# Side-chain chemistry of a minibinder against a plant gamma-glutamylcyclotransferase

The site on this putative gamma-glutamylcyclotransferase mixes aromatic and aliphatic side chains with carboxylates and exposed loop backbone. A binder must cover the nonpolar surface without burying polar groups that lack partners. Here an 83-residue helical minibinder is mutated in rounds, each compared with the incumbent, the best design so far. All structures and effects come from computational prediction, and no binding has been measured.

Target sequence: MAGVSEFHKVFVYGSLLADDVVRVLLNRIPQSSTAILNGFHRFSIRGCVYPAILPVPKQQVIGKVLFGITDPELDILDTFEDVEYRRTMVEVSLMDNTEKLQAYAYVWCDKDDPNLFGEWDFEEWKRTHMNDFLKMTTGFMEELELPESKPRVATYESFFQPDGNPSSTP

Starting binder: SMSRRERRRRRLRILKRIFQLAIILKEMLQSPDPDTRELGRRMLKIVRALFKSLLEARERLDGGDEEEDEIEEEVDAFMAALA

Folding the sequences together gives this model.
């Protein structure tokens, strides 16, 4: 690579609000600050545990900005968010000092998606889904980093088992 | 034909969606309704089988493109049914 990677700011509003998820994806926890994205709404998605945002006048999304994101890290986030989101430059306001800055956000591609509904709740997600989401994210990173290796069997099998006293699997 | 990078990215997409379905189905296992719990167990077995098929397709010399297409179609159908 010929030059130094550019450093990016990324506004996160869903599962990436959880430091443990970010640590699994990036192998570090970037510096961050609480921020507001005006003119957007954070929807729940039928059939998914993660949220989507789209422009909606007079609404806002409270999240955080991750600072110092490198090009390779941004590529990991792009791969994790996949084709359902488009990485979009937006303006956010830091809650600490009202400073406005430009950051990337992952905005839902289908603006007329009938599966978007309600308002996604991070604390409910953290209580009910985060542990399983962390296992999924760990398996995702194992496949991303070592695609020729077989995934760890214990990680994947425990993910599909019910908690508590698991039954034998056929 | 797909490049190596494109096949990896496709597998990661399918993998993420399979795990997403499994998370939802595991929530059904906590339902107070026994019929909902049984449906969740049955669907989770199918999703687990899709996951194992994806791992087998990954190991093939040509990357298992046809099998991954079939897996992706079935995953998409599950996601639509849960929507």
């Amino acid at each position: 690579m010929a030059g130094v990677s550019e450093f990016h700011k990324v506004f996160v509003y869903g599962s990436l609000l959880a430091d443990d998820v970010v640590r699994v994806l990036l192998n570090r926890i970037p510096q961050s600050s609480t921020a507001i994205l005006n003119g957007f709404h954070r929807f729940s998605i039928r059939g998914c545990v993660y949220p989507a945002i789209l422009p909606v006048p007079k609404q806002q999304v409270i999240g955080k900005v991750l600072f110092g994101i490198t090009d390779p890290e941004l590529d990991i986030l792009d791969t994790f968010e996949d084709v359902e989101y488009r990485r979009t430059m937006v303006e956010v306001s830091l809650m600490d000092n009202t400073e406005k800055l430009q950051a990337y956000a992952y905005v839902w591609c289908d603006k007329d998606d009938p599966n978007l509904f309600g308002e996604w709740d991070f604390e409910e997600w953290k209580r009910t889904h985060m542990n399983d989401f962390l296992k999924m994210t760990t398996g995702f990173m194992e496949e991303l980093e070592l695609p020729e290796s077989k995934p760890r069997v214990a990680t994947y099998e425990s993910f599909f088992q019910p908690d508590g006293n698991p039954s034998s699997t056929p | 034909s797909m490049s190596r990078r494109e096949r990896r990215r496709r597998r990661l997409r399918i993998l993420k969606r399979i795990f997403q379905l499994a998370i939802i189905l595991k929530e059904m296992l906590q339902s107070p309704d026994p019929d909902t719990r049984e449906l969740g167990r049955r669907m989770l077995k199918i999703v687990r089988a899709l996951f194992k098929s994806l791992l087998e397709a990954r190991e093939r010399l040509d990357g298992g493109d046809e099998e991954e297409d079939e897996i992706e179609e079935e995953v998409d159908a599950f996601m639509a049914a849960l929507a």

Mutations always refer to the binder.

## Round 1: K16Y, I24L, K26I, E59L

With K16Y, I24L, K26I and E59L, the binder is predicted to bind much less strongly. In the incumbent, Lys16 hydrogen-bonds to the backbone of target Phe80, Ile24 rests on target Gly47, and Lys26 engages target Asp132 and the Phe159 backbone. Glu59 only grazes the target. The variant has no reliable pose and is discarded. Losing the lysine amines may matter, but no mutation is isolated.

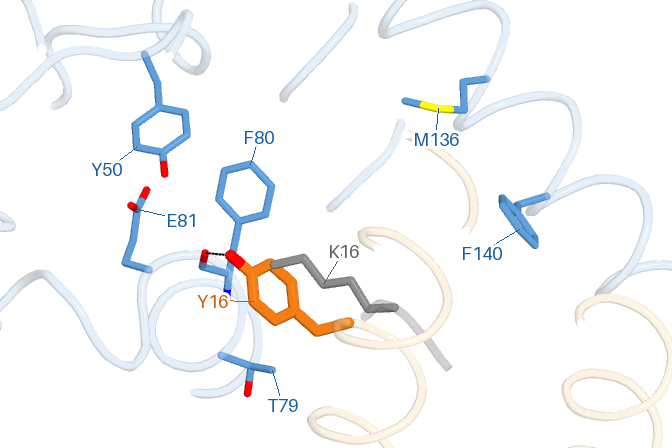
K16Y near target Tyr50 and Phe80, with the old side chain gray, the new one orange and target residues blue. Dashes in these pictures mark polar contacts in a single prediction; a bond that most other predictions lack is treated as absent in the text.

## Round 2: R13P

R13P is a predicted loss for binding. Binder Arg13, in helix 1, forms a salt bridge with target Asp82. Proline removes the charge and a backbone NH that helices normally use, and either could explain why no dependable pose emerges. Arg13 stays.

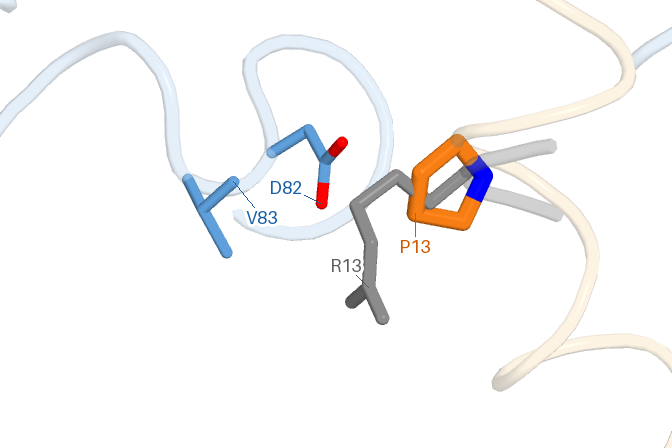
R13P beside target Asp82 and Val83.

## Round 3: F51R

When F51R is introduced, predicted binding holds roughly steady. In helix 2, arginine lies against target Tyr156 and Phe160 as phenylalanine does, presumably using its aliphatic stem. A ring appears dispensable here, but the incumbent stands.

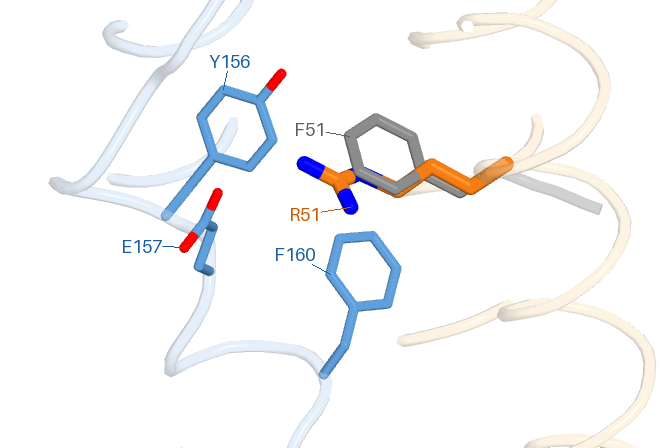
F51R with target Tyr156, Glu157 and Phe160.

## Round 4: L12I, Q20S, K26E, E59L

For L12I, Q20S, K26E and E59L together, predicted affinity is compromised. Binder Leu12 normally nestles against target Phe140, Glu143 and Leu144, and Gln20 covers the target's Cys48–Tyr50 loop. Isoleucine changes the shape, serine shortens the reach, and Glu26 would put a like charge near target Asp132. These remain possible causes only, as the pose is uncertain. The set is dropped.

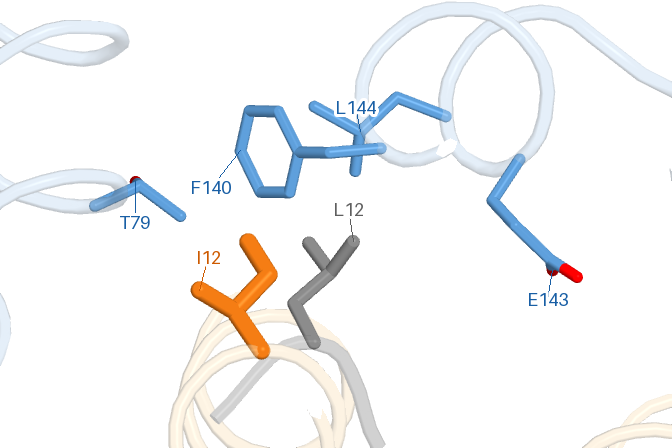
L12I with target Phe140, Glu143 and Leu144.

## Round 5: R8E, Q20N

With R8E and Q20N, the binder is expected to bind about as strongly. Arg8 hydrogen-bonds to the backbone of target Leu144, whereas Glu8 finds no stable partner, and binder Arg11 loses its salt bridge to target Glu143. Asn20 trades some of glutamine's packing for hydrogen bonds to the backbone of target Gly47 and Val49. The effects may cancel, and the pair is not adopted.

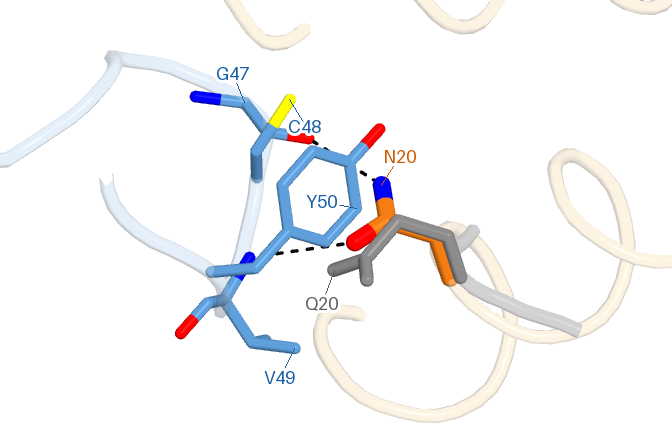
Q20N along the target loop from Gly47 to Tyr50.

## Round 6: L15F, L55Q

The combination of L15F and L55Q is a predicted gain for binding. Binder Leu15 contacts only target Glu143, while the larger Phe15 also reaches Gly139, Phe140 and Tyr156. In helix 2, Leu55 merely brushes target Pro151, but the Gln55 amide hydrogen-bonds to the Arg152 backbone. Either broader packing or the polar link could be responsible. Both mutations enter the incumbent.

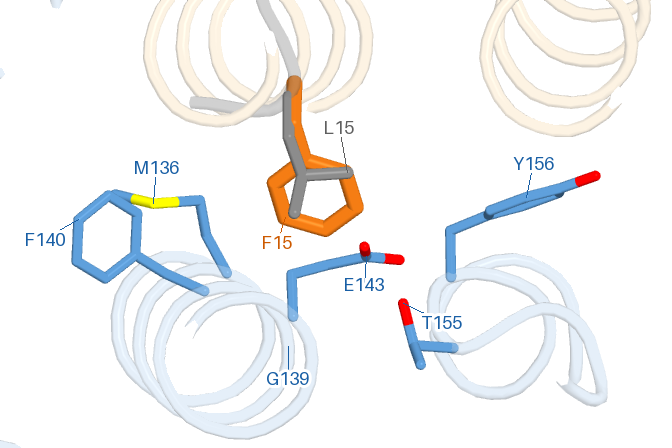
L15F among target Gly139, Phe140, Glu143 and Tyr156.

## Round 7: L12Y, R13M, Q20R, E27R

When L12Y, R13M, Q20R and E27R are introduced, predicted binding declines sharply. No trustworthy pose results, so the causes are conjectural. Tyrosine may crowd the Leu12 site, and methionine cannot form a salt bridge with target Asp82. The new arginines displace Gln20 and Glu27, which hydrogen-bond to the target's Val49 backbone and His129, respectively. None is kept.

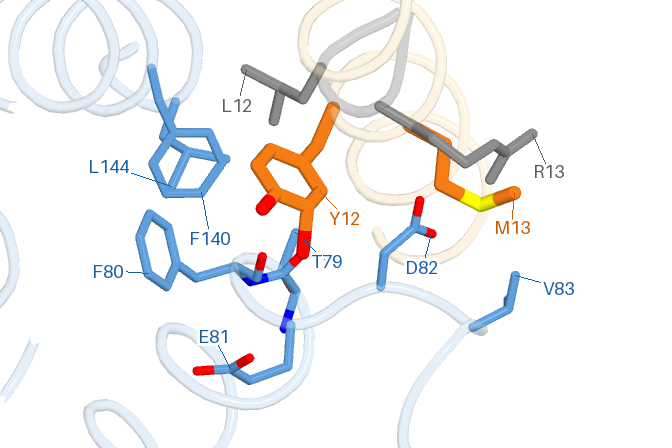
L12Y and R13M near target Asp82, Phe140 and Leu144.

## Round 8: R8F, F15Y

For R8F with F15Y, predicted affinity is severely compromised. Phenylalanine cannot reproduce the hydrogen bonds from binder Arg8 to the backbone of target Leu144 and Leu146. Tyr15 could push a hydroxyl into the largely nonpolar contact around target Gly139 and Phe140. Glutamate at position 8 is tolerated in round 5, which casts some suspicion on the hydroxyl, but no reliable pose is available to check this. Both are rejected.

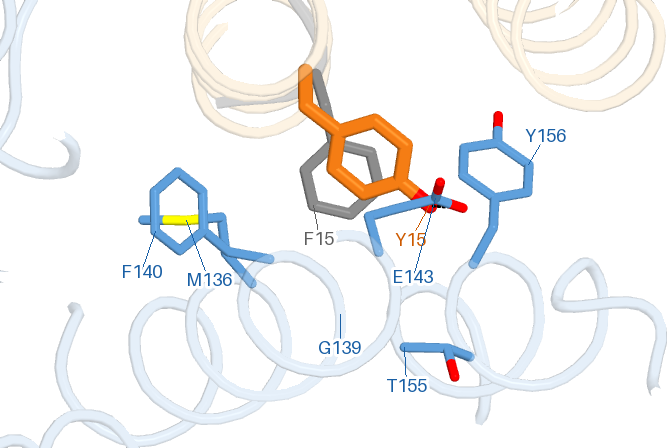
F15Y facing target Gly139, Phe140 and Tyr156.

## Round 9: R58K

With R58K, the binder is predicted to bind about as strongly. Arg58, in helix 2, hydrogen-bonds to the backbone of target Pro147 but sits near the like-charged Arg152. Lysine instead pairs with target Glu143, while binder Gln20 and Gln55 lose their hydrogen bonds to target backbone. The exchange appears even, and Arg58 remains.

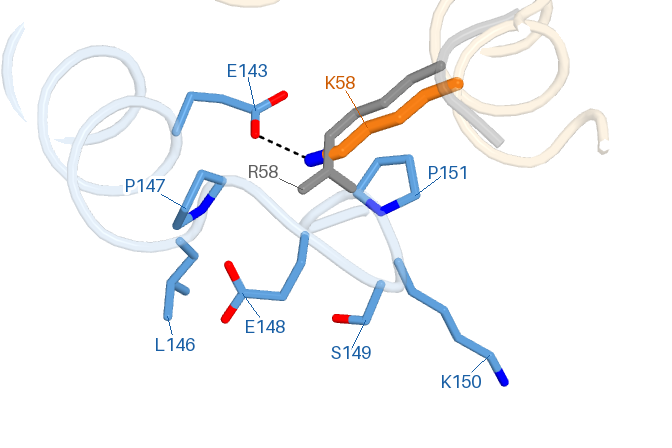
R58K near target Glu143 and Pro147.

## Round 10: F15V

F15V is predicted to be roughly binding-neutral. Valine touches only target Glu143, giving up the ring's wider footprint. Neighbors may compensate, as binder Phe19 reaches target Gly139 and Arg11 regains its salt bridge with Glu143. Phe15 is retained, although this result cautions against crediting it alone for round 6.

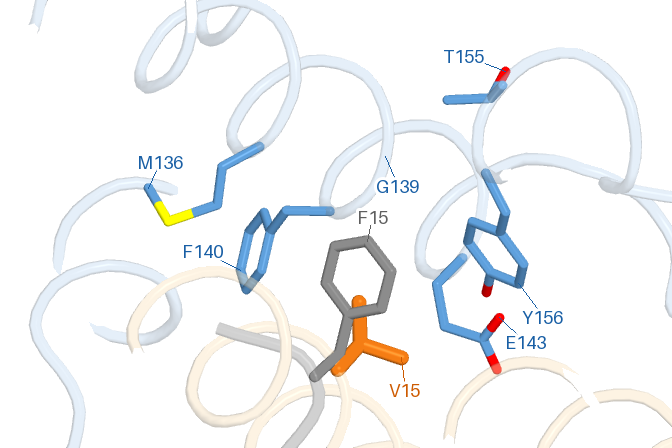
F15V with target Gly139, Phe140, Glu143 and Tyr156.

## Round 11: R48A

When R48A is introduced, predicted binding improves. Arg48, in helix 2, forms a salt bridge with target Glu157 and leans on Phe160. Alanine keeps only the Phe160 contact, but binder Ile18, Phe19 and Ala22 now also meet that ring. Removing bulk plausibly lets the helices close around it, outweighing the loss of this salt bridge and the one between binder Lys26 and target Asp132. Ala48 joins the incumbent.

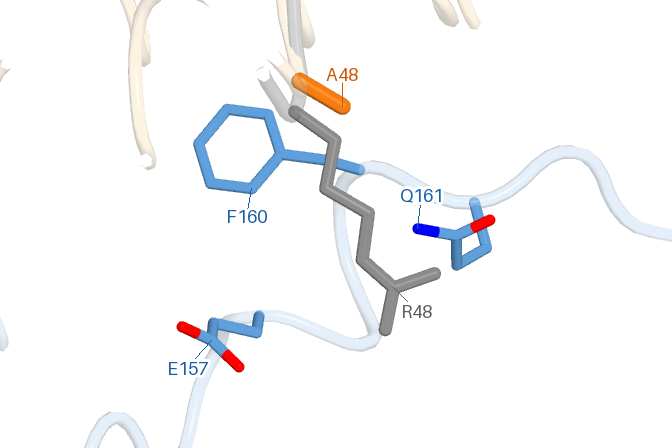
R48A beside target Glu157 and Phe160.

## Round 12: R58K

For R58K in the updated incumbent, predicted affinity is essentially unaltered. Binder Arg58 now pairs with target Glu143, and lysine does the same, suggesting that either cation serves. New contacts from binder Glu59 to target Pro151 and binder Ala83 to target Arg46 bring no evident benefit. Arginine stays.

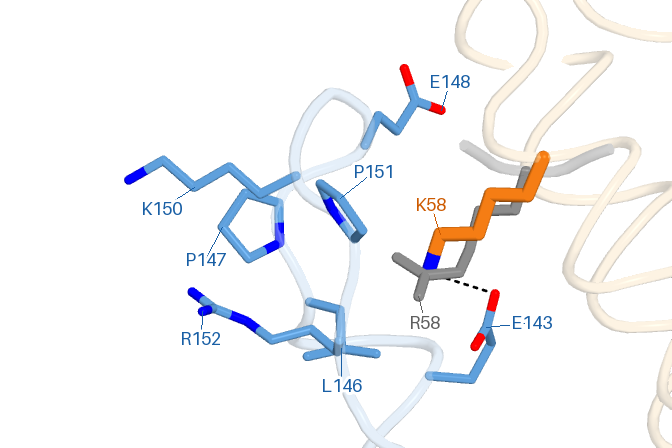
R58K with target Glu143, Pro147 and Pro151.

## Round 13: F51M

With F51M, the binder is predicted to bind more strongly. Methionine preserves packing against target Tyr156 and Phe160 and drops the ring's contact with Glu157. Binder Gln55 gains a hydrogen bond to Tyr156, and binder Arg17 a salt bridge to target Asp82. A flexible, uncharged chain may fit these aromatics best, since the flexible but charged arginine only matches phenylalanine in an earlier background. Met51 is carried forward.

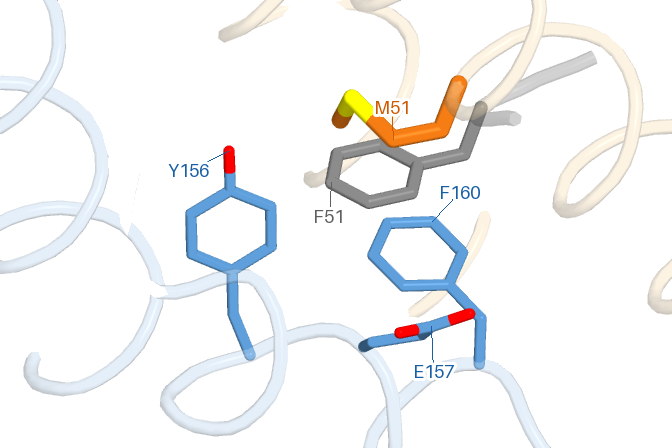
F51M against target Tyr156, Glu157 and Phe160.

## Round 14: F19M, Q20N, I23M, K52R

Together, F19M, Q20N, I23M and K52R are a predicted gain for binding. Met19 keeps phenylalanine's contacts with target Met136, Tyr156 and Phe159 but releases Lys135 and Phe160. Met23 leaves isoleucine's contact with target Phe159 and reaches Val49 and Phe133, still touching Asp132. Asn20 hydrogen-bonds to the backbone of target Val49 as well as Gly47. Arg52 forms a salt bridge with target Glu157, where lysine has no lasting contact. Their contributions cannot be separated, and all four enter the incumbent.

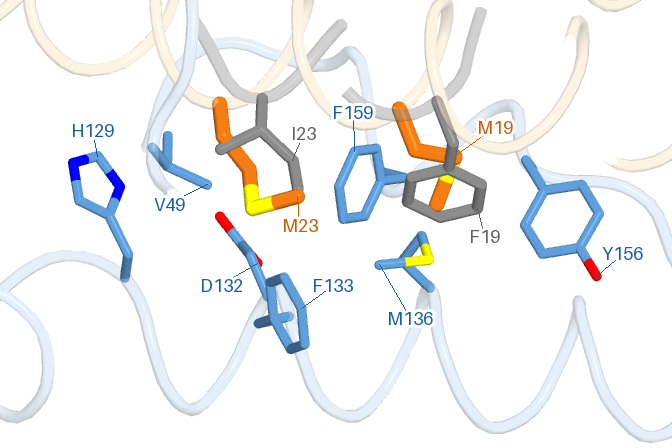
F19M and I23M among target Val49, Phe133, Met136, Tyr156 and Phe159.

## Round 15: L12V, A22G, K26F, L44H

When L12V, A22G, K26F and L44H are introduced, predicted binding declines steeply. Val12 keeps leucine's partners, but Gly22 loses alanine's packing against target Phe159 and Phe160 and may loosen helix 1. Phe26 touches target Phe160 but forfeits lysine's links to Asp132 and the Phe159 backbone. His44 hydrogen-bonds to target Tyr156, yet places a polar ring where leucine meets Phe160. The new contacts apparently fail to offset the losses, and the incumbent stands.

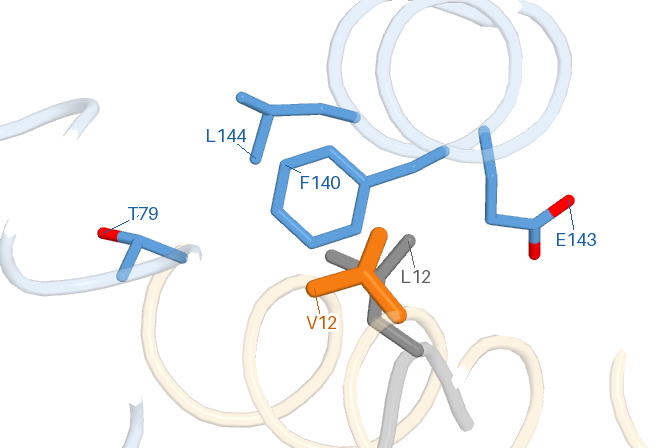
L12V with target Phe140, Glu143 and Leu144.

## The resulting design

The best design comes from round 14 and carries L15F, F19M, Q20N, I23M, R48A, F51M, K52R and L55Q. It has a confidently modelled interface and is predicted to bind far better than the start.

Final binder: SMSRRERRRRRLRIFKRIMNLAMILKEMLQSPDPDTRELGRRMLKIVAALMRSLQEARERLDGGDEEEDEIEEEVDAFMAALA

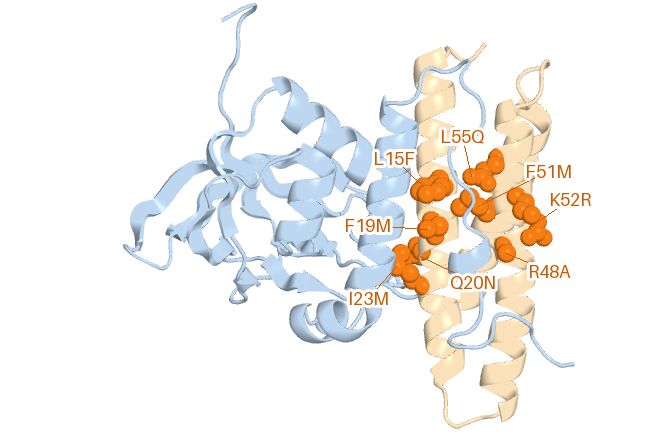
The final complex, with the target pale blue, the binder pale orange and side chains that differ from the start as orange spheres.

## What the target wants

The predictions favor a nonpolar center around target Met136, Phe140, Tyr156, Phe159 and Phe160. The clearest single-mutation evidence supports a small alanine at binder position 48 and a flexible methionine at 51. Leu12, Ala22 and Leu44 contribute packing, methionines at 19 and 23 succeed as part of a group, and position 15 accepts phenylalanine or valine.

Around this center, the models favor cations facing target carboxylates: binder Arg13 with Asp82, Lys26 with Asp132, Arg52 with Glu157, and arginine or lysine at 58 with Glu143. Binder Lys16, Asn20 and Gln55 supply hydrogen bonds to target backbone.

The predictions disfavor proline at binder position 13 and retaining Arg48 merely for its salt bridge. Every variant replacing Leu12 or Lys26 also fares worse, as do those with Tyr15, Gly22 or His44, though these warnings are tentative because other mutations always accompany them.